# Fitting a nanobody to a Colwellia solute-binding protein

This site posed a mixed chemical problem. Polar and charged side chains, which give up water when buried and need new partners, lay beside aromatic and aliphatic ones that offered nonpolar packing. The target was a solute-binding protein family 3/N-terminal domain-containing protein from Colwellia, and the binder was a 121-residue nanobody.

Target sequence: MSKILSGLLFTYLLLFSTVSTAQQVIKVGVGNFPPYFIEKGTQGLFVEIIDEIFKKLPQYKVQYIPMSNNRILHEINYGKSIDVASNVFPSSKVKAYLSEPVFRFRDVAVSKKSAQLIINNISDLQGKSIVAYQGATELLGEQFKNIAKENTKYSEHAHPKDTTQLMLSGEKVIRVGDINVFWYDLNNKYYSDEASIARNNFTVHYLWPFTYSNMAFKDKSLKDAVNKVIKELKQNGSIEKIYASHEMQK

Starting nanobody: EVQLLESGGGLVQPGGSLRLSCAASGFTFSNFGMSWVRQAPGKGPEWVSGIDADDDDTYYADSVKGRFTISRDNSKNTLYLQMNSLRAEDTAVYYCARFLFSGVRYYFDYRGQGTLVTVSS

In silico complex, binder last:
Amino acid sequence: MSKILSGLLFTYLLLFSTVSTAQQVIKVGVGNFPPYFIEKGTQGLFVEIIDEIFKKLPQYKVQYIPMSNNRILHEINYGKSIDVASNVFPSSKVKAYLSEPVFRFRDVAVSKKSAQLIINNISDLQGKSIVAYQGATELLGEQFKNIAKENTKYSEHAHPKDTTQLMLSGEKVIRVGDINVFWYDLNNKYYSDEASIARNNFTVHYLWPFTYSNMAFKDKSLKDAVNKVIKELKQNGSIEKIYASHEMQK
Amino acid sequence: EVQLLESGGGLVQPGGSLRLSCAASGFTFSNFGMSWVRQAPGKGPEWVSGIDADDDDTYYADSVKGRFTISRDNSKNTLYLQMNSLRAEDTAVYYCARFLFSGVRYYFDYRGQGTLVTVSS
């Protein structure tokens, strides 16, 4: 009797194990732009958000597919290597289904506290020594574009760490760009000294609103399932907790 | 106004080489990333290669890696694609495109009219 009962229990456990459904693998295309995607898209703020979403959708298993920022939009439209693109804007007019907005950014002006600058609006940037990211005059509105156009002390650089370094060295007074990219560059050991890592030594001038981006999906049913979870995570504060843990201010 | 003018396409035999050029005007070329995209007859666009505004960072589709080289000359406002060991499947219209990356936000906001590359015996 005990050997028969042990055989039946073992058979029941094997049958129970084989009833487990396989997860559908979802290939998510990710870029490399710290702190949002780090280690070629396997870590970062936006990875944490995507992971939190898919914790609520256990029928799916996420596989992150790192690729250049240059490539992602072509792959979601025309490629076969990804099912989902991260960080997609409505203006990109992709041929995929967009989620609710879930990723957010904020461009700011930053100066050293020792510069004692008072900058309350974009017009206060007139004539100032400014370094910004490439294309800032195309993205930050007509008022900023006009100020930059008339300013011989305005320059743009393609690499975020160059803008941070030029401000830290004193070659430029004001750095314009994403606040979390600035904090990441500041804390990166490739930059010098204690003045470059102490957040209290800098003034952040909040001149622009948050900008938002989306996930883009080849499959509408997956997009709809993800949207439900995004709405839940926004409502219960989970997304805000992730942003707060990276010291992003509202 | 932004302009991108591709040139250097033509007819070439398999195993041959071509060099494509893209002359850019109407913007500060050195501040923008650039890409080559191709479209074969009856197919959708395919990303081929990209170069960041920093000349040190280049990227390639697997189908062209080791055969194609993207480069830029910021003093001439010109993007290049050196294509070696050409194959019949490389036949396409090749477009250059301007890539905008703000450190977070990215998209292609302009492309040229294209140059035709035909690889056949």
């Amino acid at each position: 009797m005990s050997k028969i009962l042990s055989g039946l229990l073992f058979t029941y456990l094997l049958l129970f194990s084989t009833v487990s459904t396989a997860q559908q693998v979802i290939k998510v295309g990710v870029g490399n732009f710290p702190p949002y995607f780090i280690e070629k898209g396997t870590q970062g703020l936006f990875v944490e958000i995507i992971d939190e979403i898919f914790k609520k959708l256990p029928q799916y298993k996420v596989q992150y597919i790192p690729m250049s920022n240059n490539r992602i939009l072509h792959e979601i439209n025309y490629g076969k290597s990804i099912d989902v693109a991260s960080n997609v804007f409505p203006s990109s007019k992709v041929k995929a289904y967009l989620s609710e907005p879930v990723f957010r950014f904020r461009d700011v002006a930053v100066s050293k506290k020792s510069a004692q600058l008072i900058i309350n609006n974009i017009s206060d940037l007139q004539g100032k020594s400014i370094v910004a990211y490439q294309g800032a005059t195309e993205l930050l509105g007509e008022q900023f574009k006009n100020i930059a156009k008339e300013n011989t002390k305005y320059s743009e650089h393609a690499h975020p760490k160059d803008t941070t370094q030029l401000m830290l060295s004193g070659e430029k007074v004001i750095r314009v760009g994403d606040i979390n990219v600035f904090w990441y560059d500041l804390n990166n050991k490739y930059y010098s000294d204690e003045a470059s890592i102490a957040r209290n030594n800098f003034t952040v001038h909040y001149l622009w609103p948050f900008t938002y981006s989306n996930m883009a999906f080849k499959d509408k049913s997956l997009k709809d399932a993800v949207n439900k979870v995004i709405k839940e995570l926004k409502q219960n504060g989970s997304i805000e907790k992730i942003y707060a843990s990276h010291e992003m201010q509202k | 106004e932004v302009q991108l003018l591709e040139s250097g396409g033509g007819l070439v035999q398999p195993g041959g080489s071509l060099r494509l050029s893209c002359a850019a005007s109407g913007f500060t070329f050195s501040n923008f990333g650039m890409s080559w995209v191709r479209q074969a007859p009856g197919k959708g666009p395919e990303w081929v290669s990209g170069i960041d505004a920093d000349d040190d960072d280049t990227y390639y589709a697997d189908s062209v890696k080791g055969r194609f080289t993207i480069s830029r000359d910021n003093s001439k406002n010109t993007l290049y694609l050196q294509m070696n060991s050409l194959r019949a499947e490389d036949t396409a219209v090749y477009y250059c495109a301007r890539f905008l990356f703000s450190g977070v936000r990215y998209y292609f906001d302009y492309r040229g009219q294209g140059t035709l590359v035909t690889v056949s015996s």

All structures and binding outcomes here were predicted by computation rather than measured. Numbering runs sequentially along each chain and follows no antibody scheme. Each trial was compared with the working design, meaning the best variant up to that point.

## Trial 1: F101D and F108Y

In the binder's CDR3, Phe101 lay against target Phe33 and Asn69, with its backbone hydrogen-bonded to target Gln134. Binder Phe108 touched target Asn70 and His74. The double variant's affinity was estimated to be higher than that of the start, and it became the working design.

The nanobody shifted, with Asp101 hydrogen-bonding to target Asn69 and Tyr108 to target Asn70. Binder Asp52 also gained a hydrogen bond to target Ser68. Giving these polar groups partners probably helped, although neither substitution could be credited separately.

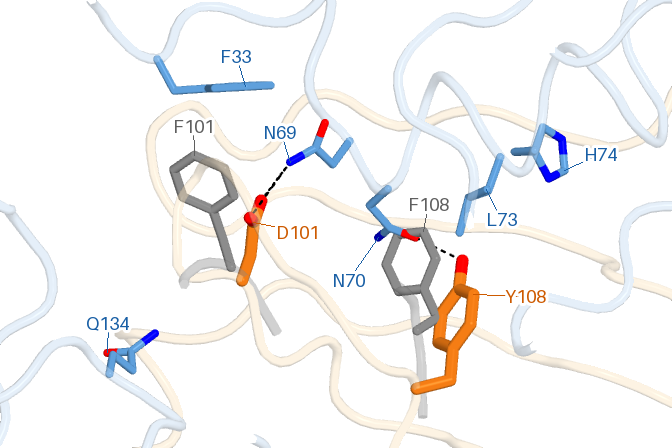
F101D and F108Y, with old side chains gray, new ones orange, and target residues including Asn69 and Asn70 blue. Each close-up shows one of several predicted models, with close polar atoms joined by dashes; the text goes by what most predictions agree on, which may be fewer bonds.

## Trial 2: D52G

Binder Asp52, in CDR2, held that hydrogen bond to target Ser68. Introducing D52G sharply decreased predicted affinity.

Glycine made no consistent contact, and the binding pose moved. The aspartate side chain may have helped hold CDR2 in position, and it was retained.

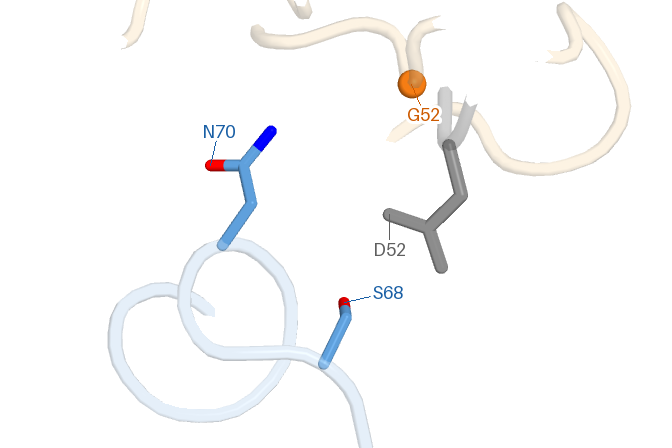
D52G beside target Ser68 and Asn70.

## Trial 3: D101Q

Binder Asp101 both touched and hydrogen-bonded to target Asn69. The modelled outcome of D101Q was a much less stable complex.

Glutamine kept the bond but lost the packing, while the nanobody shifted and its Asp52 let go of target Ser68. Either the added length or the missing charge could have been responsible.

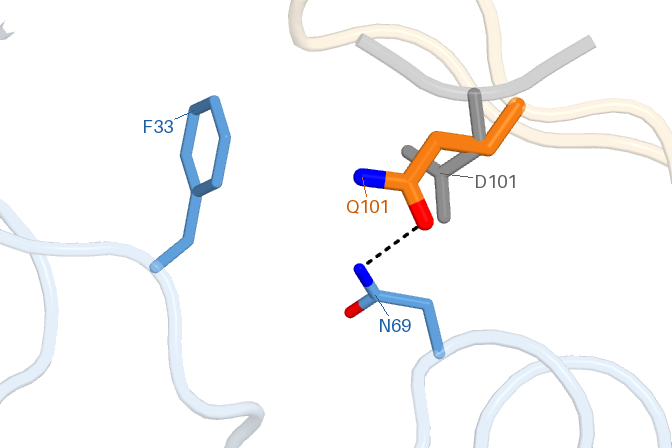
D101Q with target Phe33 and Asn69.

## Trial 4: D101N

D101N replaced the same aspartate, the partner of target Asn69, with a neutral residue of nearly identical size. This variant's affinity was estimated to be far below that of the working design.

Asparagine still hydrogen-bonded to Asn69, while binder Asp109 came near the similarly charged target Glu138. Since both amides fared badly, charge seemed a better explanation than length.

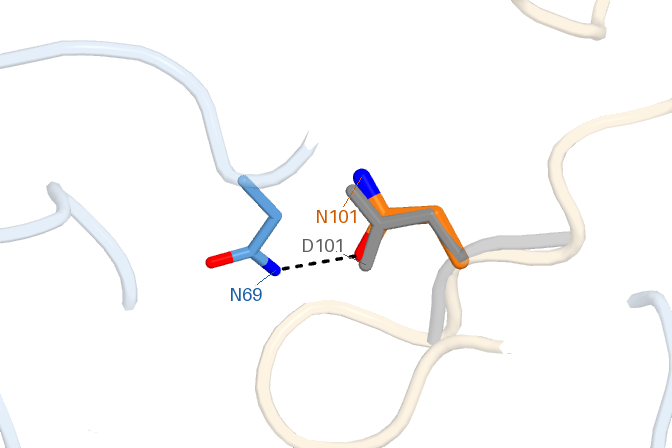
D101N next to target Asn69.

## Trial 5: G103R and R105I

In CDR3, the Gly103 backbone hydrogen-bonded to target Asn69. Binder Arg105 formed a salt bridge with target Asp107 and lay along target Phe105, Leu139 and Thr211, hydrogen-bonding to the threonine. Introducing G103R and R105I greatly reduced computed affinity.

In the altered pose, Arg103 took over the salt bridge and touched target Phe33 and Tyr133, but Ile105 only grazed target Asn69 and Phe89. Relocating the arginine apparently could not replace the original network, though either substitution might have caused the loss.

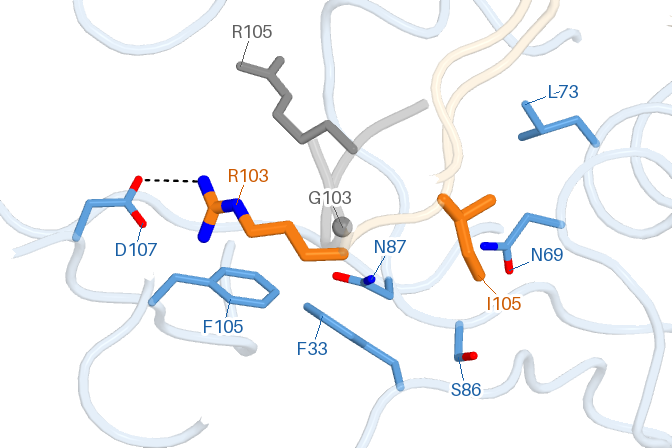
G103R and R105I near target Phe33, Asn69 and Asp107, with the old binder laid onto the new pose.

## Trial 6: Y59T

Tyr59, in the binder's CDR2, rested on target Asn70, Arg71 and His74, hydrogen-bonding to Asn70 and the Arg71 backbone. Y59T was predicted to destabilize the complex.

Threonine merely brushed target Ser68. Binder Asp52 lost its bond to that serine, and binder Arg111 lost its salt bridge to target Glu138. Threonine has a hydroxyl too, but probably lacked the reach and broad ring needed to cover this helix.

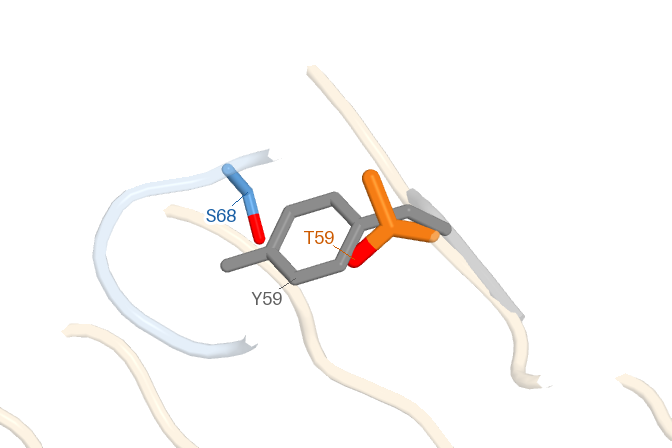
Y59T near target Ser68, with the old binder laid onto the new pose.

## Trial 7: D52G and V104I

This trial paired D52G, at the contact with target Ser68, with V104I in CDR3. Binder Val104 sat among target Phe33, Tyr36 and Phe105, its backbone bonded to target Asn87. The variant's estimated affinity was lower than that of the working design.

Gly52 scarcely reached target Asn70, whereas Ile104 kept valine's contacts and added target Asp178. The penalty was smaller than for D52G alone, so isoleucine may have compensated in part. It was never tried by itself, and neither substitution was kept.

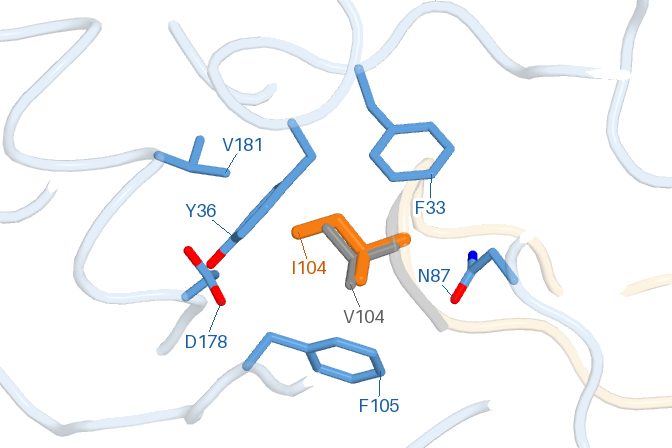
V104I among target Phe33, Tyr36, Phe105 and Asp178.

## Trial 8: S102P and Y106A

In CDR3, Ser102 touched target Tyr133. Binder Tyr106 fitted against target Asn69, Leu73 and Phe89 and hydrogen-bonded to the backbone of target Asn87. Introducing S102P and Y106A lowered expected affinity steeply.

Pro102 made a backbone hydrogen bond to target Asn69, the only residue Ala106 still touched. The pose moved, and binder Asp101 lost hold of Asn69. Removing the ring, stiffening the loop with proline, or both could explain the result.

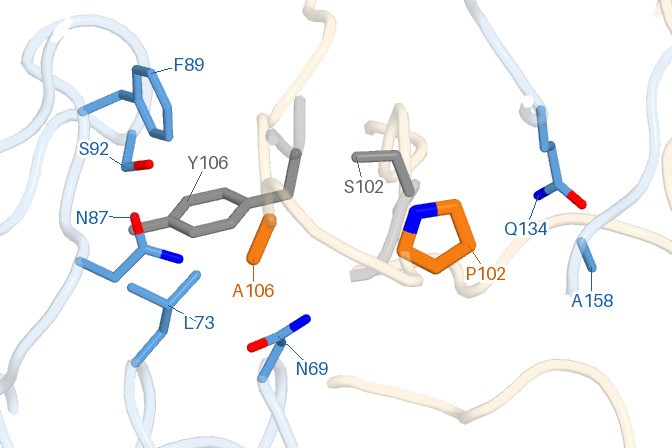
S102P and Y106A with target Asn69, Leu73, Asn87 and Phe89.

## Trial 9: D57Q and Y106L

Binder Asp57, in CDR2, formed a salt bridge with target Arg71, while binder Tyr106 spanned target Asn69, Leu73, Asn87 and Phe89. The computed outcome of D57Q with Y106L was a strongly destabilized complex.

Gln57 found no lasting partner, and Leu106 reached only target Asn69. Like alanine, leucine seemed unable to stand in for tyrosine's ring and hydroxyl, but the lost salt bridge may have mattered as much.

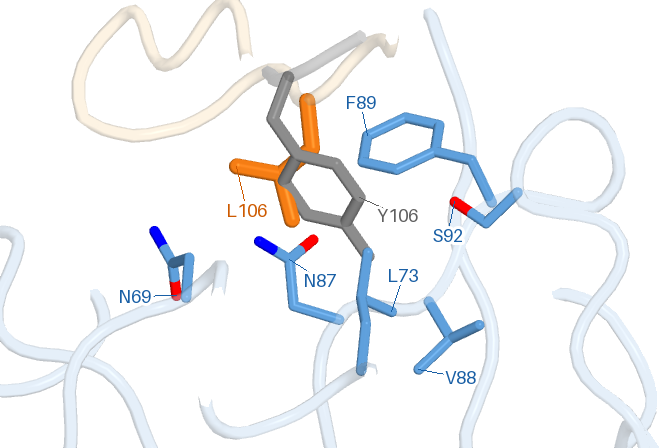
Y106L with target Asn69, Leu73, Asn87 and Phe89.

## Trial 10: D101K

D101K put a long, positive side chain where binder Asp101 had bonded to target Asn69. This variant's affinity was estimated to be far lower than that of the working design.

It could not be placed reliably on the target, so there were no new contacts to interpret. The result was consistent with a preference for negative charge here.

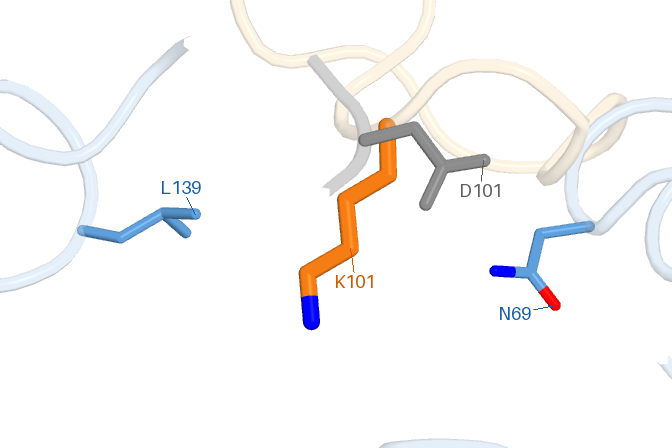
D101K near target Asn69 and Leu139, with the variant laid onto the earlier design's pose.

## Trial 11: F99Y

Phe99, in the binder's CDR3, pressed against target Asn69, Asn70 and Leu73. Adding a hydroxyl through F99Y greatly decreased predicted affinity.

Tyrosine gained a hydrogen bond to the target Asn70 backbone but lost Leu73, and binder Asp109 again approached target Glu138. The new bond probably did not repay the lost nonpolar packing and the cost of stripping water from a hydroxyl.

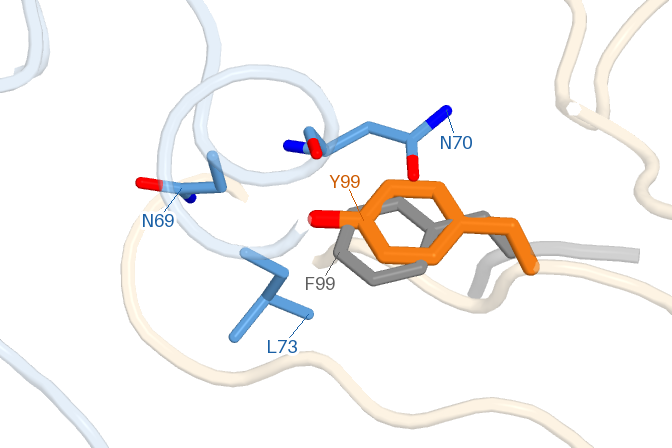
F99Y against target Asn69, Asn70 and Leu73.

## Trial 12: D52N

D52N exchanged the binder carboxylate bonded to target Ser68 for an amide. The predicted outcome was a large loss of complex stability.

Asparagine preserved the hydrogen bond, so the contacts did not explain the drop. Taken with the glycine variants, it suggested that the charge mattered, perhaps because a carboxylate is a stronger hydrogen-bond acceptor.

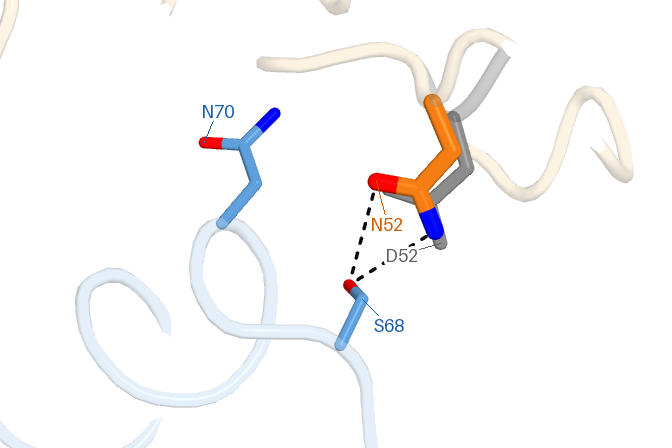
D52N beside target Ser68 and Asn70.

## Trial 13: Y107Q

The working design still carried only F101D and F108Y, and its CDR3 residue Tyr107 leaned on target Leu139. The Y107Q variant's affinity was estimated to be higher, and the substitution was carried forward.

Glutamine kept that contact, and binder Leu100 now met Leu139 as well. A slimmer, more flexible side chain may have let the loop settle around the target leucine.

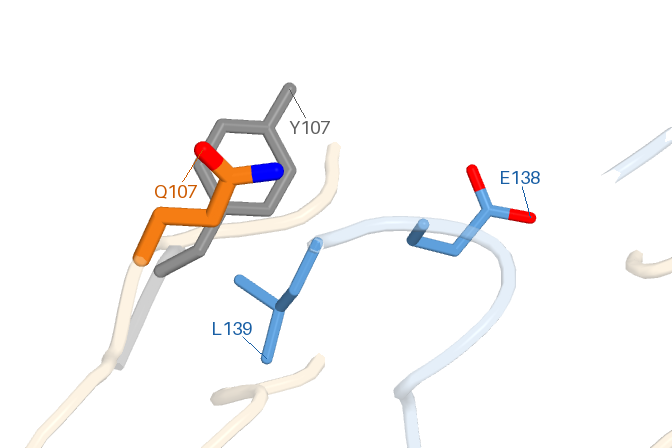
Y107Q with target Glu138 and Leu139.

## Trial 14: M34Y

Met34, in the binder's CDR1, made only marginal contact with target Asn70. Introducing M34Y increased predicted affinity, and it joined the working design.

Tyr34 hydrogen-bonded to Asn70 through its own backbone. The ring's effect was therefore probably indirect, perhaps repositioning CDR1 through packing within the nanobody.

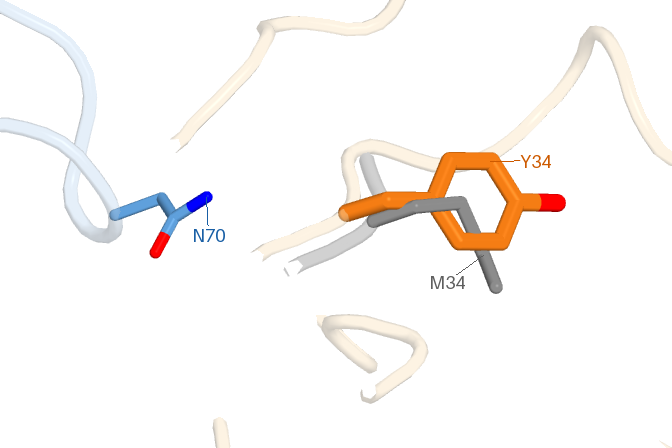
M34Y beside target Asn70.

## The resulting design

The best design combined M34Y, F101D, Y107Q and F108Y. It was predicted to bind far better than the start, and its interface was modelled with confidence.

Final sequence: EVQLLESGGGLVQPGGSLRLSCAASGFTFSNFGYSWVRQAPGKGPEWVSGIDADDDDTYYADSVKGRFTISRDNSKNTLYLQMNSLRAEDTAVYYCARFLDSGVRYQYDYRGQGTLVTVSS

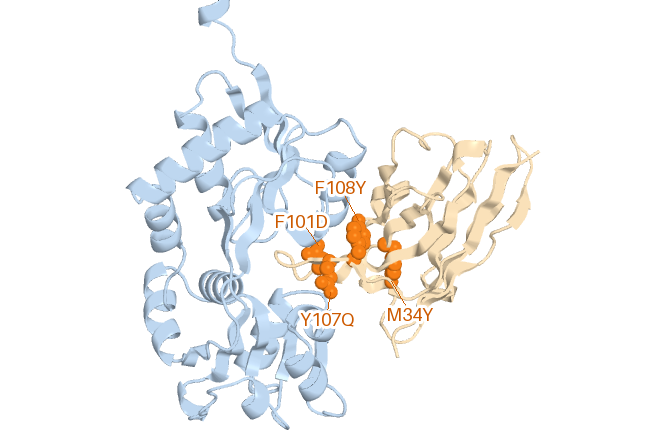
The whole final complex, with the target pale blue, the binder pale orange, and side chains that differ from the start as orange spheres.

## What this target wants from a binder

The predictions favored closely matched polar partners for the target stretch from Ser68 to Arg71. Binder positions 52 and 101 preferred aspartate, facing target Ser68 and Asn69. Target Asn70 was served by binder Tyr59, Tyr108 and the Tyr34 backbone, while binder Asp57 paired with target Arg71.

The favored CDR3 placed phenylalanine at 99 against target Leu73, a branched aliphatic residue at 104 among the target's aromatics, and glutamine at 107 beside target Leu139. It also kept Gly103, Arg105 for the salt bridge to target Asp107, and Tyr106 for packing and a hydrogen bond. Support for binder positions 57, 103 to 106 and 108 came only from contacts and paired substitutions, so it was less certain.

The predictions argued against neutralizing Asp52 or Asp101, reversing the charge at 101, shortening Tyr59, adding a hydroxyl at 99, and probably removing the ring at 106. Several such variants kept or gained a hydrogen bond and still fared badly, which suggested that charge and packing deserved as much attention as the bonds themselves.